# Side-chain requirements of a minibinder against a HigA family antidote protein

A protein surface that mixes nonpolar side chains with charged ones poses a double problem: a binder must cover the former closely while leaving the latter with suitable partners or access to water. The target here, a bacterial addiction module antidote protein of the HigA family, presents such a surface to a helical minibinder of 65 residues.

Target sequence: MKKNRENQDSGNDRRPRHPGEVLKSVYLEPLGITQQDLADHLGITRVRINEVVLGKRAITHDTAIRLARFFDTTVEYWLGMQSDISLWEAKKNNEEEYRKIIPFKDIIKNKQ

Starting binder sequence: MSDEDYFKVVAALSKEFLEDGMSPEEAAKKAIEEVEENSGGSLEFTESDVEALKNLARLMLKLLQ

Modelled complex:
């Protein structure tokens, strides 16, 4: 009997870790930095940090630049993680709508 | 054990390995392998997780210097 998880056979559908979770679990907790401390050092509100950590707020370019300077990463590191989760969510939520788009090459072939 | 707990263990082991003179990449890799082995196969860090933990190890090395 097949498993109920056949919808996860693609291997590319695994949810990427949200950059807010990485911020919390890889940086804040191991380094002993509170969300308030981070907010103070970055010059942004604790509310914005908390929303990013909870996955309720995307990392903007401004926030990515501040995080990159503070944690000695590239800006692209934070933006890449945000892009991955945003892309995954778009595909999950709208896959059927995207599939309705006919590739240009197939439009041309049908006119031949 | 939550993913947060596993990340903290990797960070702590990585710091010990850095203090022993390992490079950040070696320290993180070794710490990740040990944590994955001790999890009994219930945990597998993604490539994204591995990159994050290597970045953390690089930062921790700078803090030790």
């Amino acid at each position: 009997m097949k498993k109920n998880r056949e919808n996860q056979d693609s291997g590319n559908d695994r949810r990427p870790r949200h950059p807010g979770e990485v911020l919390k679990s890889v940086y804040l907790e191991p380094l002993g930095i509170t969300q308030q401390d981070l907010a103070d050092h970055l010059g942004i509100t604790r509310v914005r940090i908390n929303e990013v950590v909870l996955g309720k707020r995307a990392i903007t370019h401004d926030t990515a630049i501040r995080l990159a300077r503070f944690f000695d990463t590239t800006v692209e590191y934070w933006l890449g993680m945000q892009s991955d989760i945003s892309l995954w969510e778009a595909k999950k939520n709208n896959e059927e709508e995207y599939r309705k788009i006919i590739p240009f090459k197939d439009i041309i072939k049908n006119k031949q | 054990m939550s993913d947060e707990d596993y990340f903290k263990v990797v960070a702590a082991l990585s710091k010990e390995f850095l203090e022993d003179g390992m490079s950040p990449e070696e320290a993180a890799k070794k710490a990740i392998e040990e944590v994955e082995e001790n999890s009994g196969g219930s945990l597998e860090f993604t490539e994204s997780d591995v990159e994050a933990l290597k970045n953390l190890a690089r930062l921790m090395l700078k803090l030790l210097q």

All structures and binding effects described here are computed, and confirming them would take experiments. Each variant is made from the running best, initially the starting design, and is compared with it.

## The contact faces of helices 1 and 3

The mutation A52Y is predicted to make the binder bind the target far worse. Binder A52, in helix 3, rests against target V26, whereas the tyrosine variant cannot be placed reliably on the target. The ring may be too large for the space, and alanine stays.

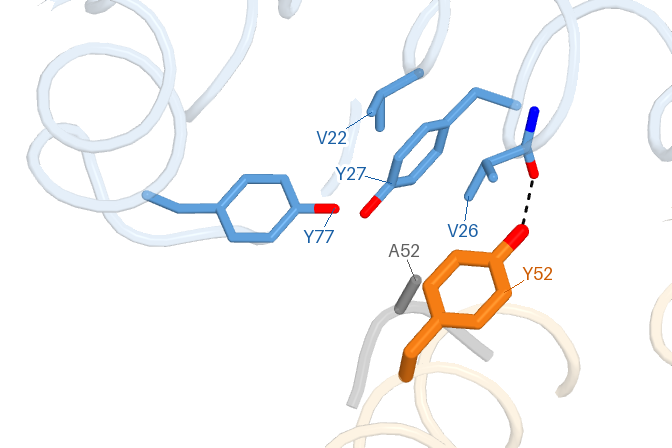
A52Y beside target V22, V26, Y27 and Y77, with the old side chain in gray, the new one in orange and target residues in blue. Throughout, dashed lines are the polar contacts of just the one model drawn; a bond that most other predictions lack is treated as absent in the text.

The D49E+N55L variant, built from the running best, is by far the weaker predicted binder. In helix 3, D49 originally forms a salt bridge with target R17, and N55 grazes target Y27 and Y77. The variant yields no dependable binding geometry, so the cost cannot be divided between lengthening the acid and replacing the amide. Neither mutation is kept.

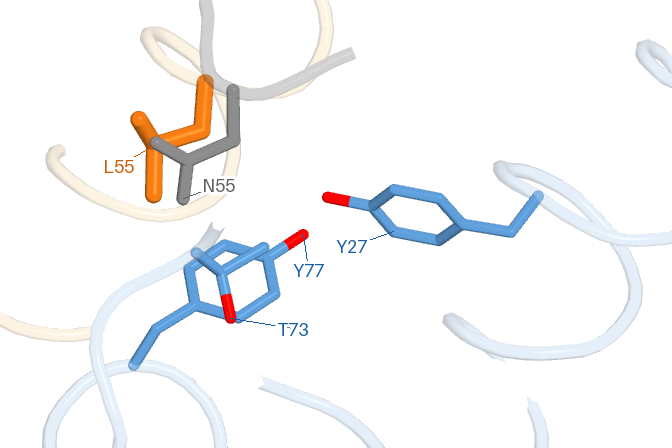
N55L with target Y27, T73 and Y77.

The binder bearing F7S underperforms the running best in predicted binding. From helix 1, F7 lies against target R17, S25 and V26; with serine, the arrangement of the complex becomes uncertain. Removing the ring probably sacrifices useful buried surface, and phenylalanine is retained.

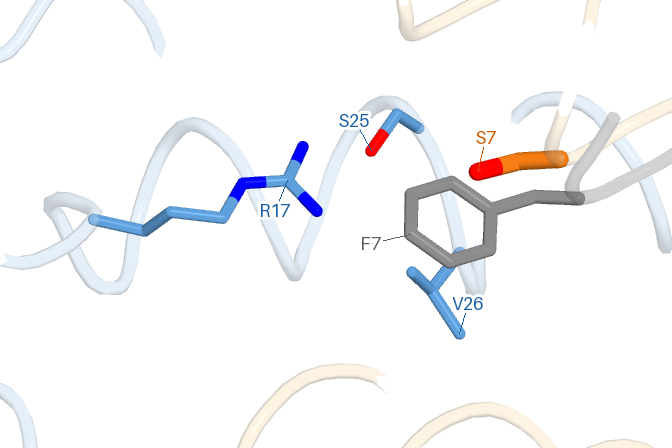
F7S with target R17, S25 and V26.

## The approach to helix 3 and its far end

For K29E+E44I, the computed verdict is a gain. Binder position 29, in helix 2, has no persistent target contact as either residue. Loop position 44 also has none as glutamate, but as isoleucine it meets target K3, perhaps along the nonpolar stem of the lysine. That contact could explain the gain, although neither mutation is tested alone. Both are carried forward.

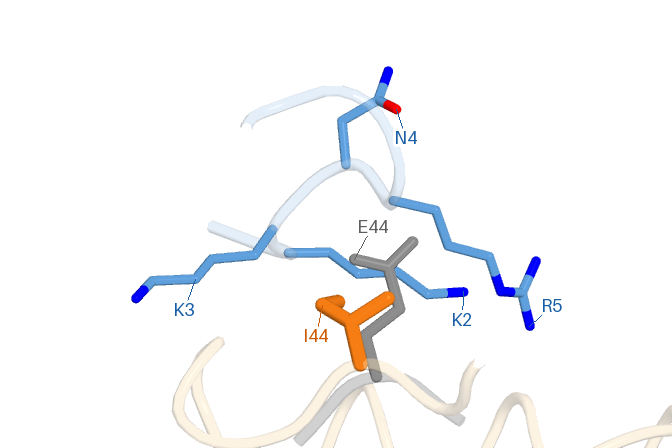
E44I with target K2, K3, N4 and R5.

L63Q is expected to make the binder bind better. Near the end of helix 3, leucine only brushes target L31, while glutamine sits against it and hydrogen bonds to its backbone. An amide seems well suited to this accessible stretch of main chain.

Other contacts shift as well. Binder N55 gains hydrogen bonds to target Y27 and the F71 backbone, and binder L59 reaches target L31, while binder K8, E51 and A52 ease away from target E29, Y77 and V26, respectively. The benefit may therefore be partly indirect. L63Q joins the running best.

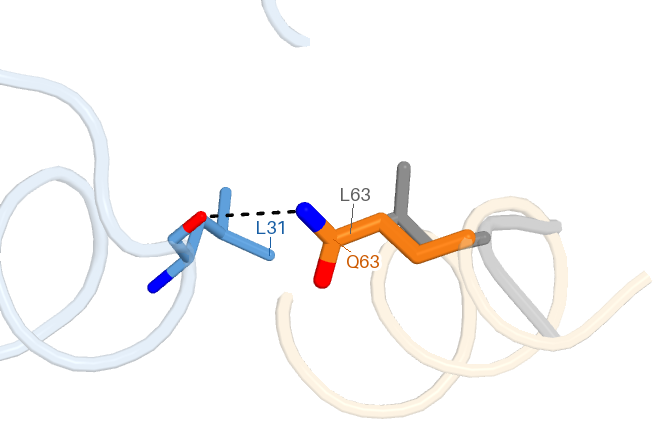
L63Q with target L31, the old binder superimposed on the new pose.

## The charged flank and the nonpolar patch

Built from this running best, the D3K variant is modelled as much the weaker binder. In helix 1, D3 lies against target R17 and forms a salt bridge with it. Lysine instead brings a positive charge near the arginine, and neighbouring binder E4 loses its salt bridge to target K24 and its hydrogen bond to target S25. Exchanging attraction for repulsion is the likely cause, and aspartate stays.

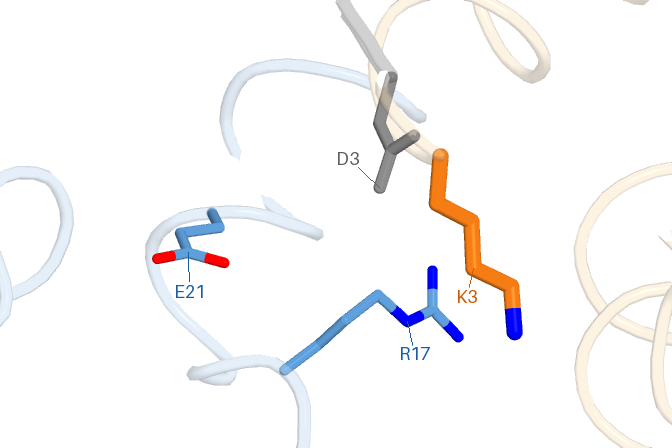
D3K with target R17 and E21.

The binder carrying T46S+M60Q is predicted to underperform the running best. Loop position 46 skims target R5 before and after, while position 60, in helix 3, goes from marginal contact with target L31 to marginal contact with P30 and L31. Binder E4 loses its hydrogen bond to target S25 but also moves away from the like charge of target E29. These small changes offer no clear explanation, and the pair is dropped.

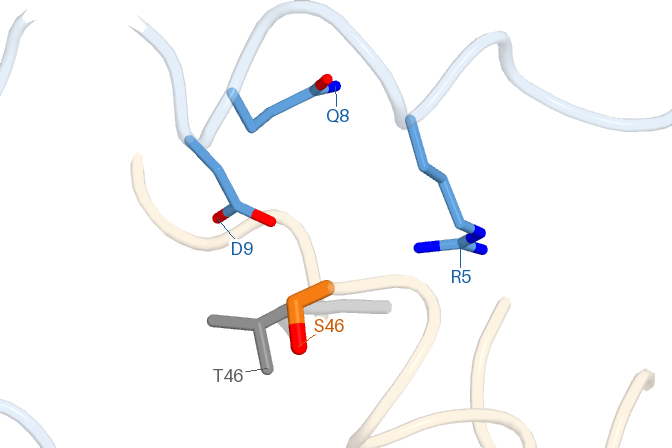
T46S with target R5, Q8 and D9.

For L56I, the predicted verdict is a loss. This helix 3 leucine nestles against target V26, P30 and L31; isoleucine keeps V26 and L31 but trades P30 for Y27. Binder E4 also loses its bonds to target K24 and S25. Branching closer to the backbone may fit the patch less well despite similar hydrophobicity, so leucine remains.

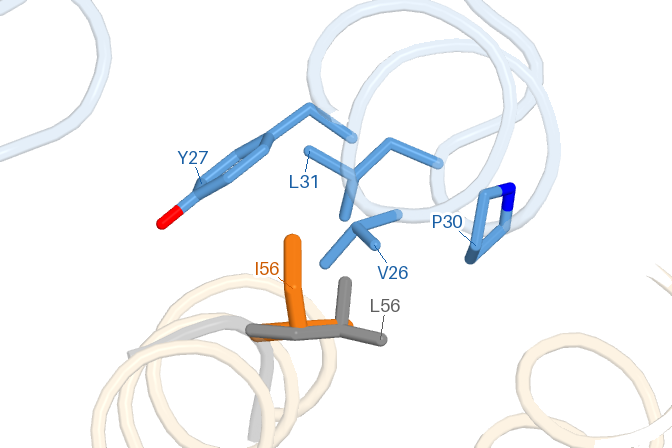
L56I with target V26, Y27, P30 and L31.

M60R makes the modelled binding worse. Where methionine scarcely reaches target L31, arginine lies on target P30 and hydrogen bonds to its backbone. Binder A52 also gains contact with target Y27, while binder E4 loses its hydrogen bond to target S25. The contacts do not readily explain the decline, and methionine is kept.

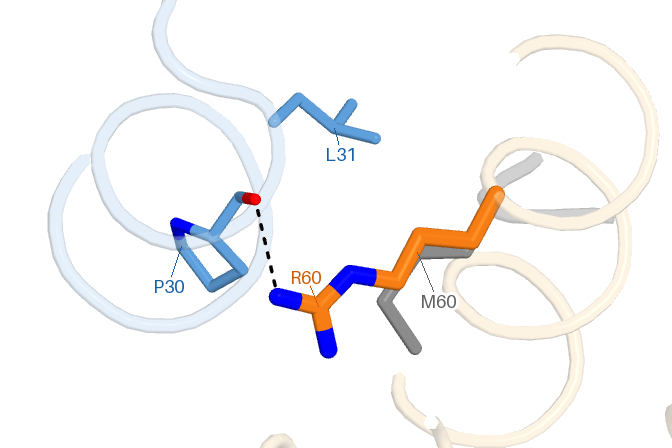
M60R with target P30 and L31.

The A52M variant is predicted to be a weaker binder than the running best. Alanine now makes only glancing contact with target V26, Y27 and Y77, whereas methionine presses against these and V22. Meanwhile, binder E4 loses its bonds to target K24 and S25. Together with A52Y, this suggests that bulk here disturbs the seating of the binder, even when it adds local contact. Alanine stays.

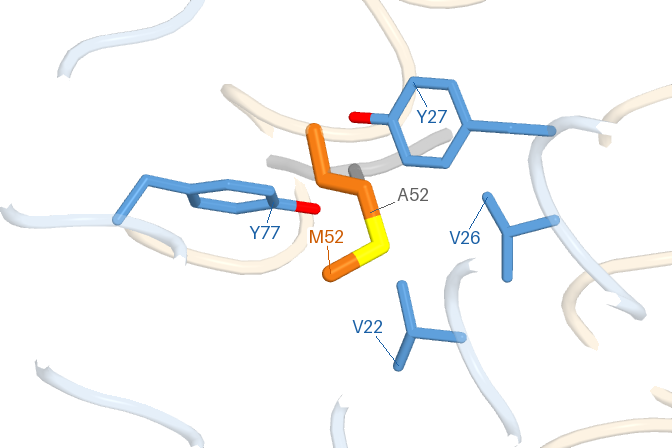
A52M with target V22, V26, Y27 and Y77.

## The start of helix 3 and the face of helix 1

The binder bearing S48Y outperforms the running best in predicted binding. Serine, near the start of helix 3, has no lasting contact with the target. Tyrosine spreads over target Y77, G80 and M81, hydrogen bonds to the G80 backbone, and uses its own backbone to bond with Y77. Binder E51 regains target Y77, and binder A52 settles against target V26 and Y27.

The ring plausibly covers surface that serine cannot reach. This apparently outweighs losing the hydrogen bond from binder E4 to target S25 and the contact between binder L59 and target F71. S48Y is carried forward.

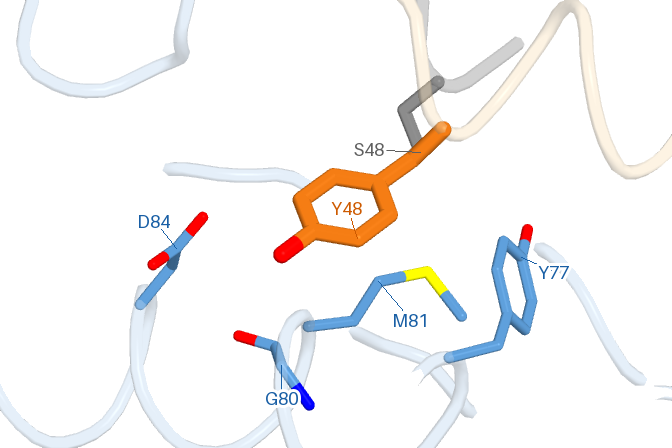
S48Y with target Y77, G80, M81 and D84.

For F7W, the computed verdict is a large loss. Tryptophan preserves the contacts of phenylalanine with target R17, S25 and V26 and adds E21 and V22. The contacts alone do not account for the result, though the larger ring may fit with strain or shield the charged E21 from water. The mutation is discarded.

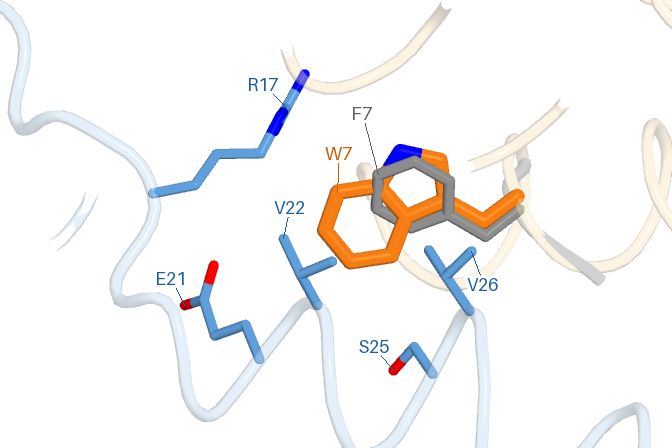
F7W with target R17, E21, V22, S25 and V26.

F7R is predicted to make the binder bind far worse. Arginine forms a salt bridge with target E21 and a hydrogen bond with S25, but gives up the nonpolar contact with V26 and places its charge against R17. Binder D3 also loses its packing against target R17. New hydrogen bonds from binder E47 and Y48 to target N7 and D84 evidently do not compensate. Serine, tryptophan and arginine together suggest a preference for a nonpolar ring of moderate size, and F7 stays.

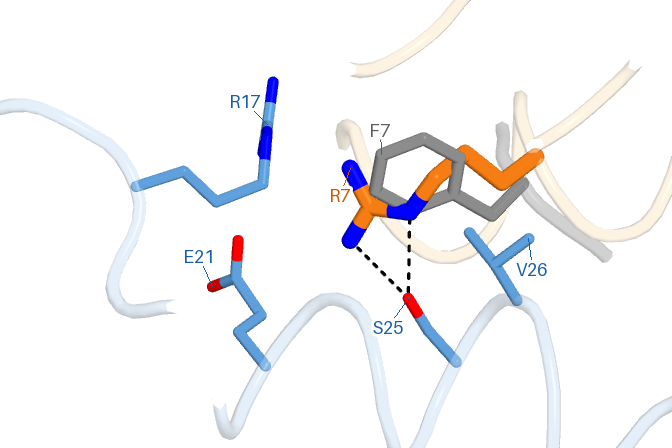
F7R with target R17, E21, S25 and V26.

## Helix 3 along the target's aromatic residues

The L59K variant, derived from the running best, is the weaker binder in the prediction. Leucine contacts target Y27 and L31. Lysine keeps L31 and leaves Y27, instead lying against target F71, bonding to its backbone and forming a salt bridge with D72. These polar interactions may not repay the cost of partly burying a charge, and leucine is retained.

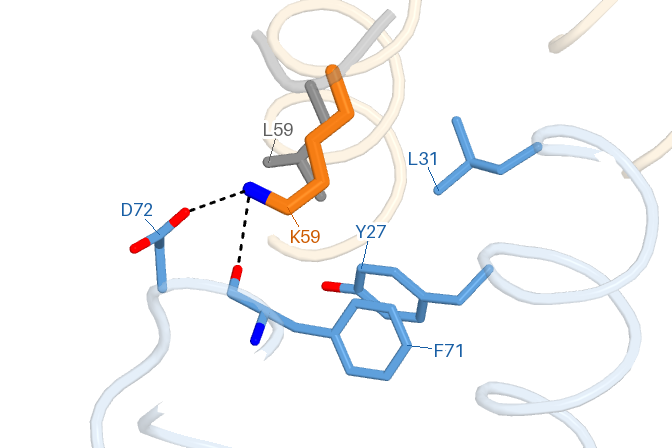
L59K with target Y27, L31, F71 and D72.

The binder bearing E51Q is predicted to perform much like the running best. Glutamate and glutamine both lean on target Y77, which suggests that the charge matters little to this contact. The running best keeps E51.

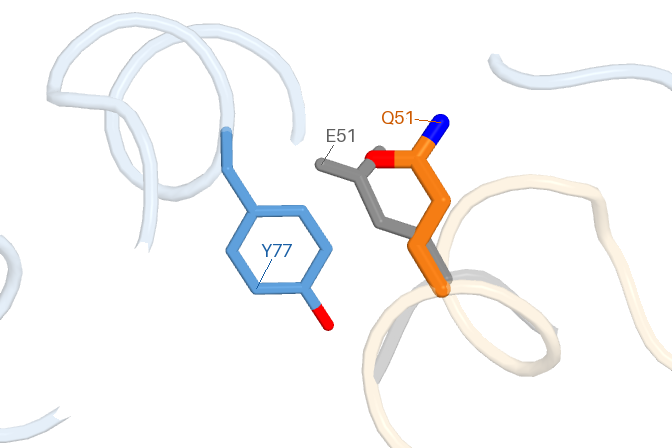
E51Q with target Y77.

For Y48D, the modelled verdict is a large loss. Aspartate maintains none of the packing or hydrogen bonding that tyrosine makes across target Y77, G80 and M81. In helix 1, E4 also loses its salt bridge to target K24, and F7 its contact with target S25. Like serine, aspartate is probably too short to cover this surface, and its charge may be a further liability. Tyrosine remains.

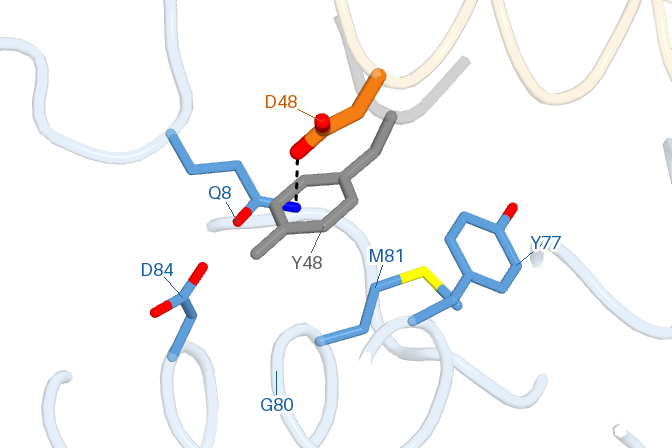
Y48D with target Q8, Y77, G80, M81 and D84.

E4P+N55H is expected to make the binder bind worse. Proline in helix 1 touches target E21 and removes the like-charge pairing with target E29, but forfeits the salt bridge to target K24. Histidine keeps the hydrogen bonds of asparagine to target Y27 and the F71 backbone and adds packing against both residues. The lost salt bridge, the constraint of proline or the bulk of histidine could each be responsible. Neither mutation is adopted.

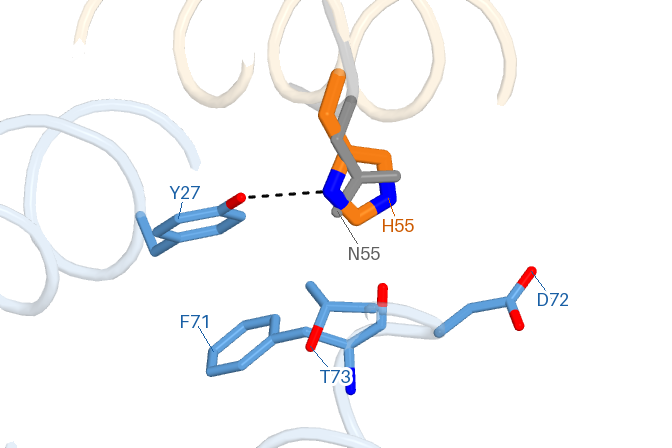
N55H with target Y27, F71, D72 and T73.

## The interface as a whole

The best design overall carries K29E+E44I+S48Y+L63Q. It is predicted to bind far better than the starting design, and its interface is modelled with confidence.

Final binder sequence: MSDEDYFKVVAALSKEFLEDGMSPEEAAEKAIEEVEENSGGSLIFTEYDVEALKNLARLMLKQLQ

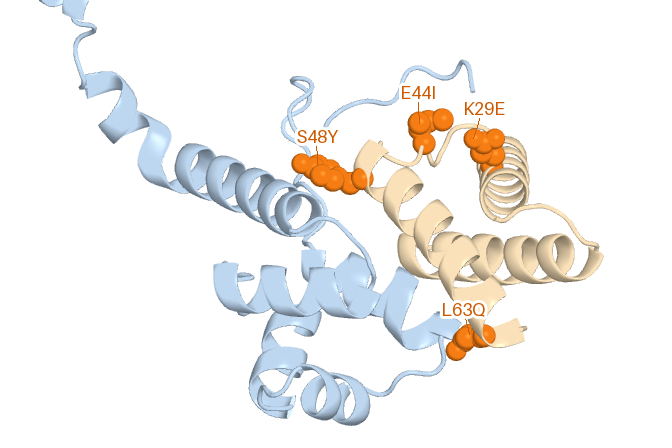
The whole final complex, with the target in pale blue, the binder in pale orange and the side chains that differ from the start as orange spheres.

The predictions favor a binder whose helix 3 follows the target's nonpolar surface closely. They point to tyrosine at position 48 over target Y77, G80 and M81, a small residue at 52, leucines at 56 and 59 around target L31, and glutamine at 63 to bond with the L31 backbone. Binder D49 and N55 supply polar contacts, but the evidence for them, as for binder E29 and I44, comes from paired mutations. Position 51 accepts either an acid or its amide.

On helix 1, the predictions favor phenylalanine at position 7 and an acid at position 3, which pairs with target R14 and R17 in the final model. They argue against positive charge beside target R17, added bulk at binder positions 7 and 52, isoleucine at 56, a short polar residue at 48, and basic residues at 59 and 60. Several disfavored variants gain contacts, so matching the size, shape and charge of each site appears to matter more than touching more of the target.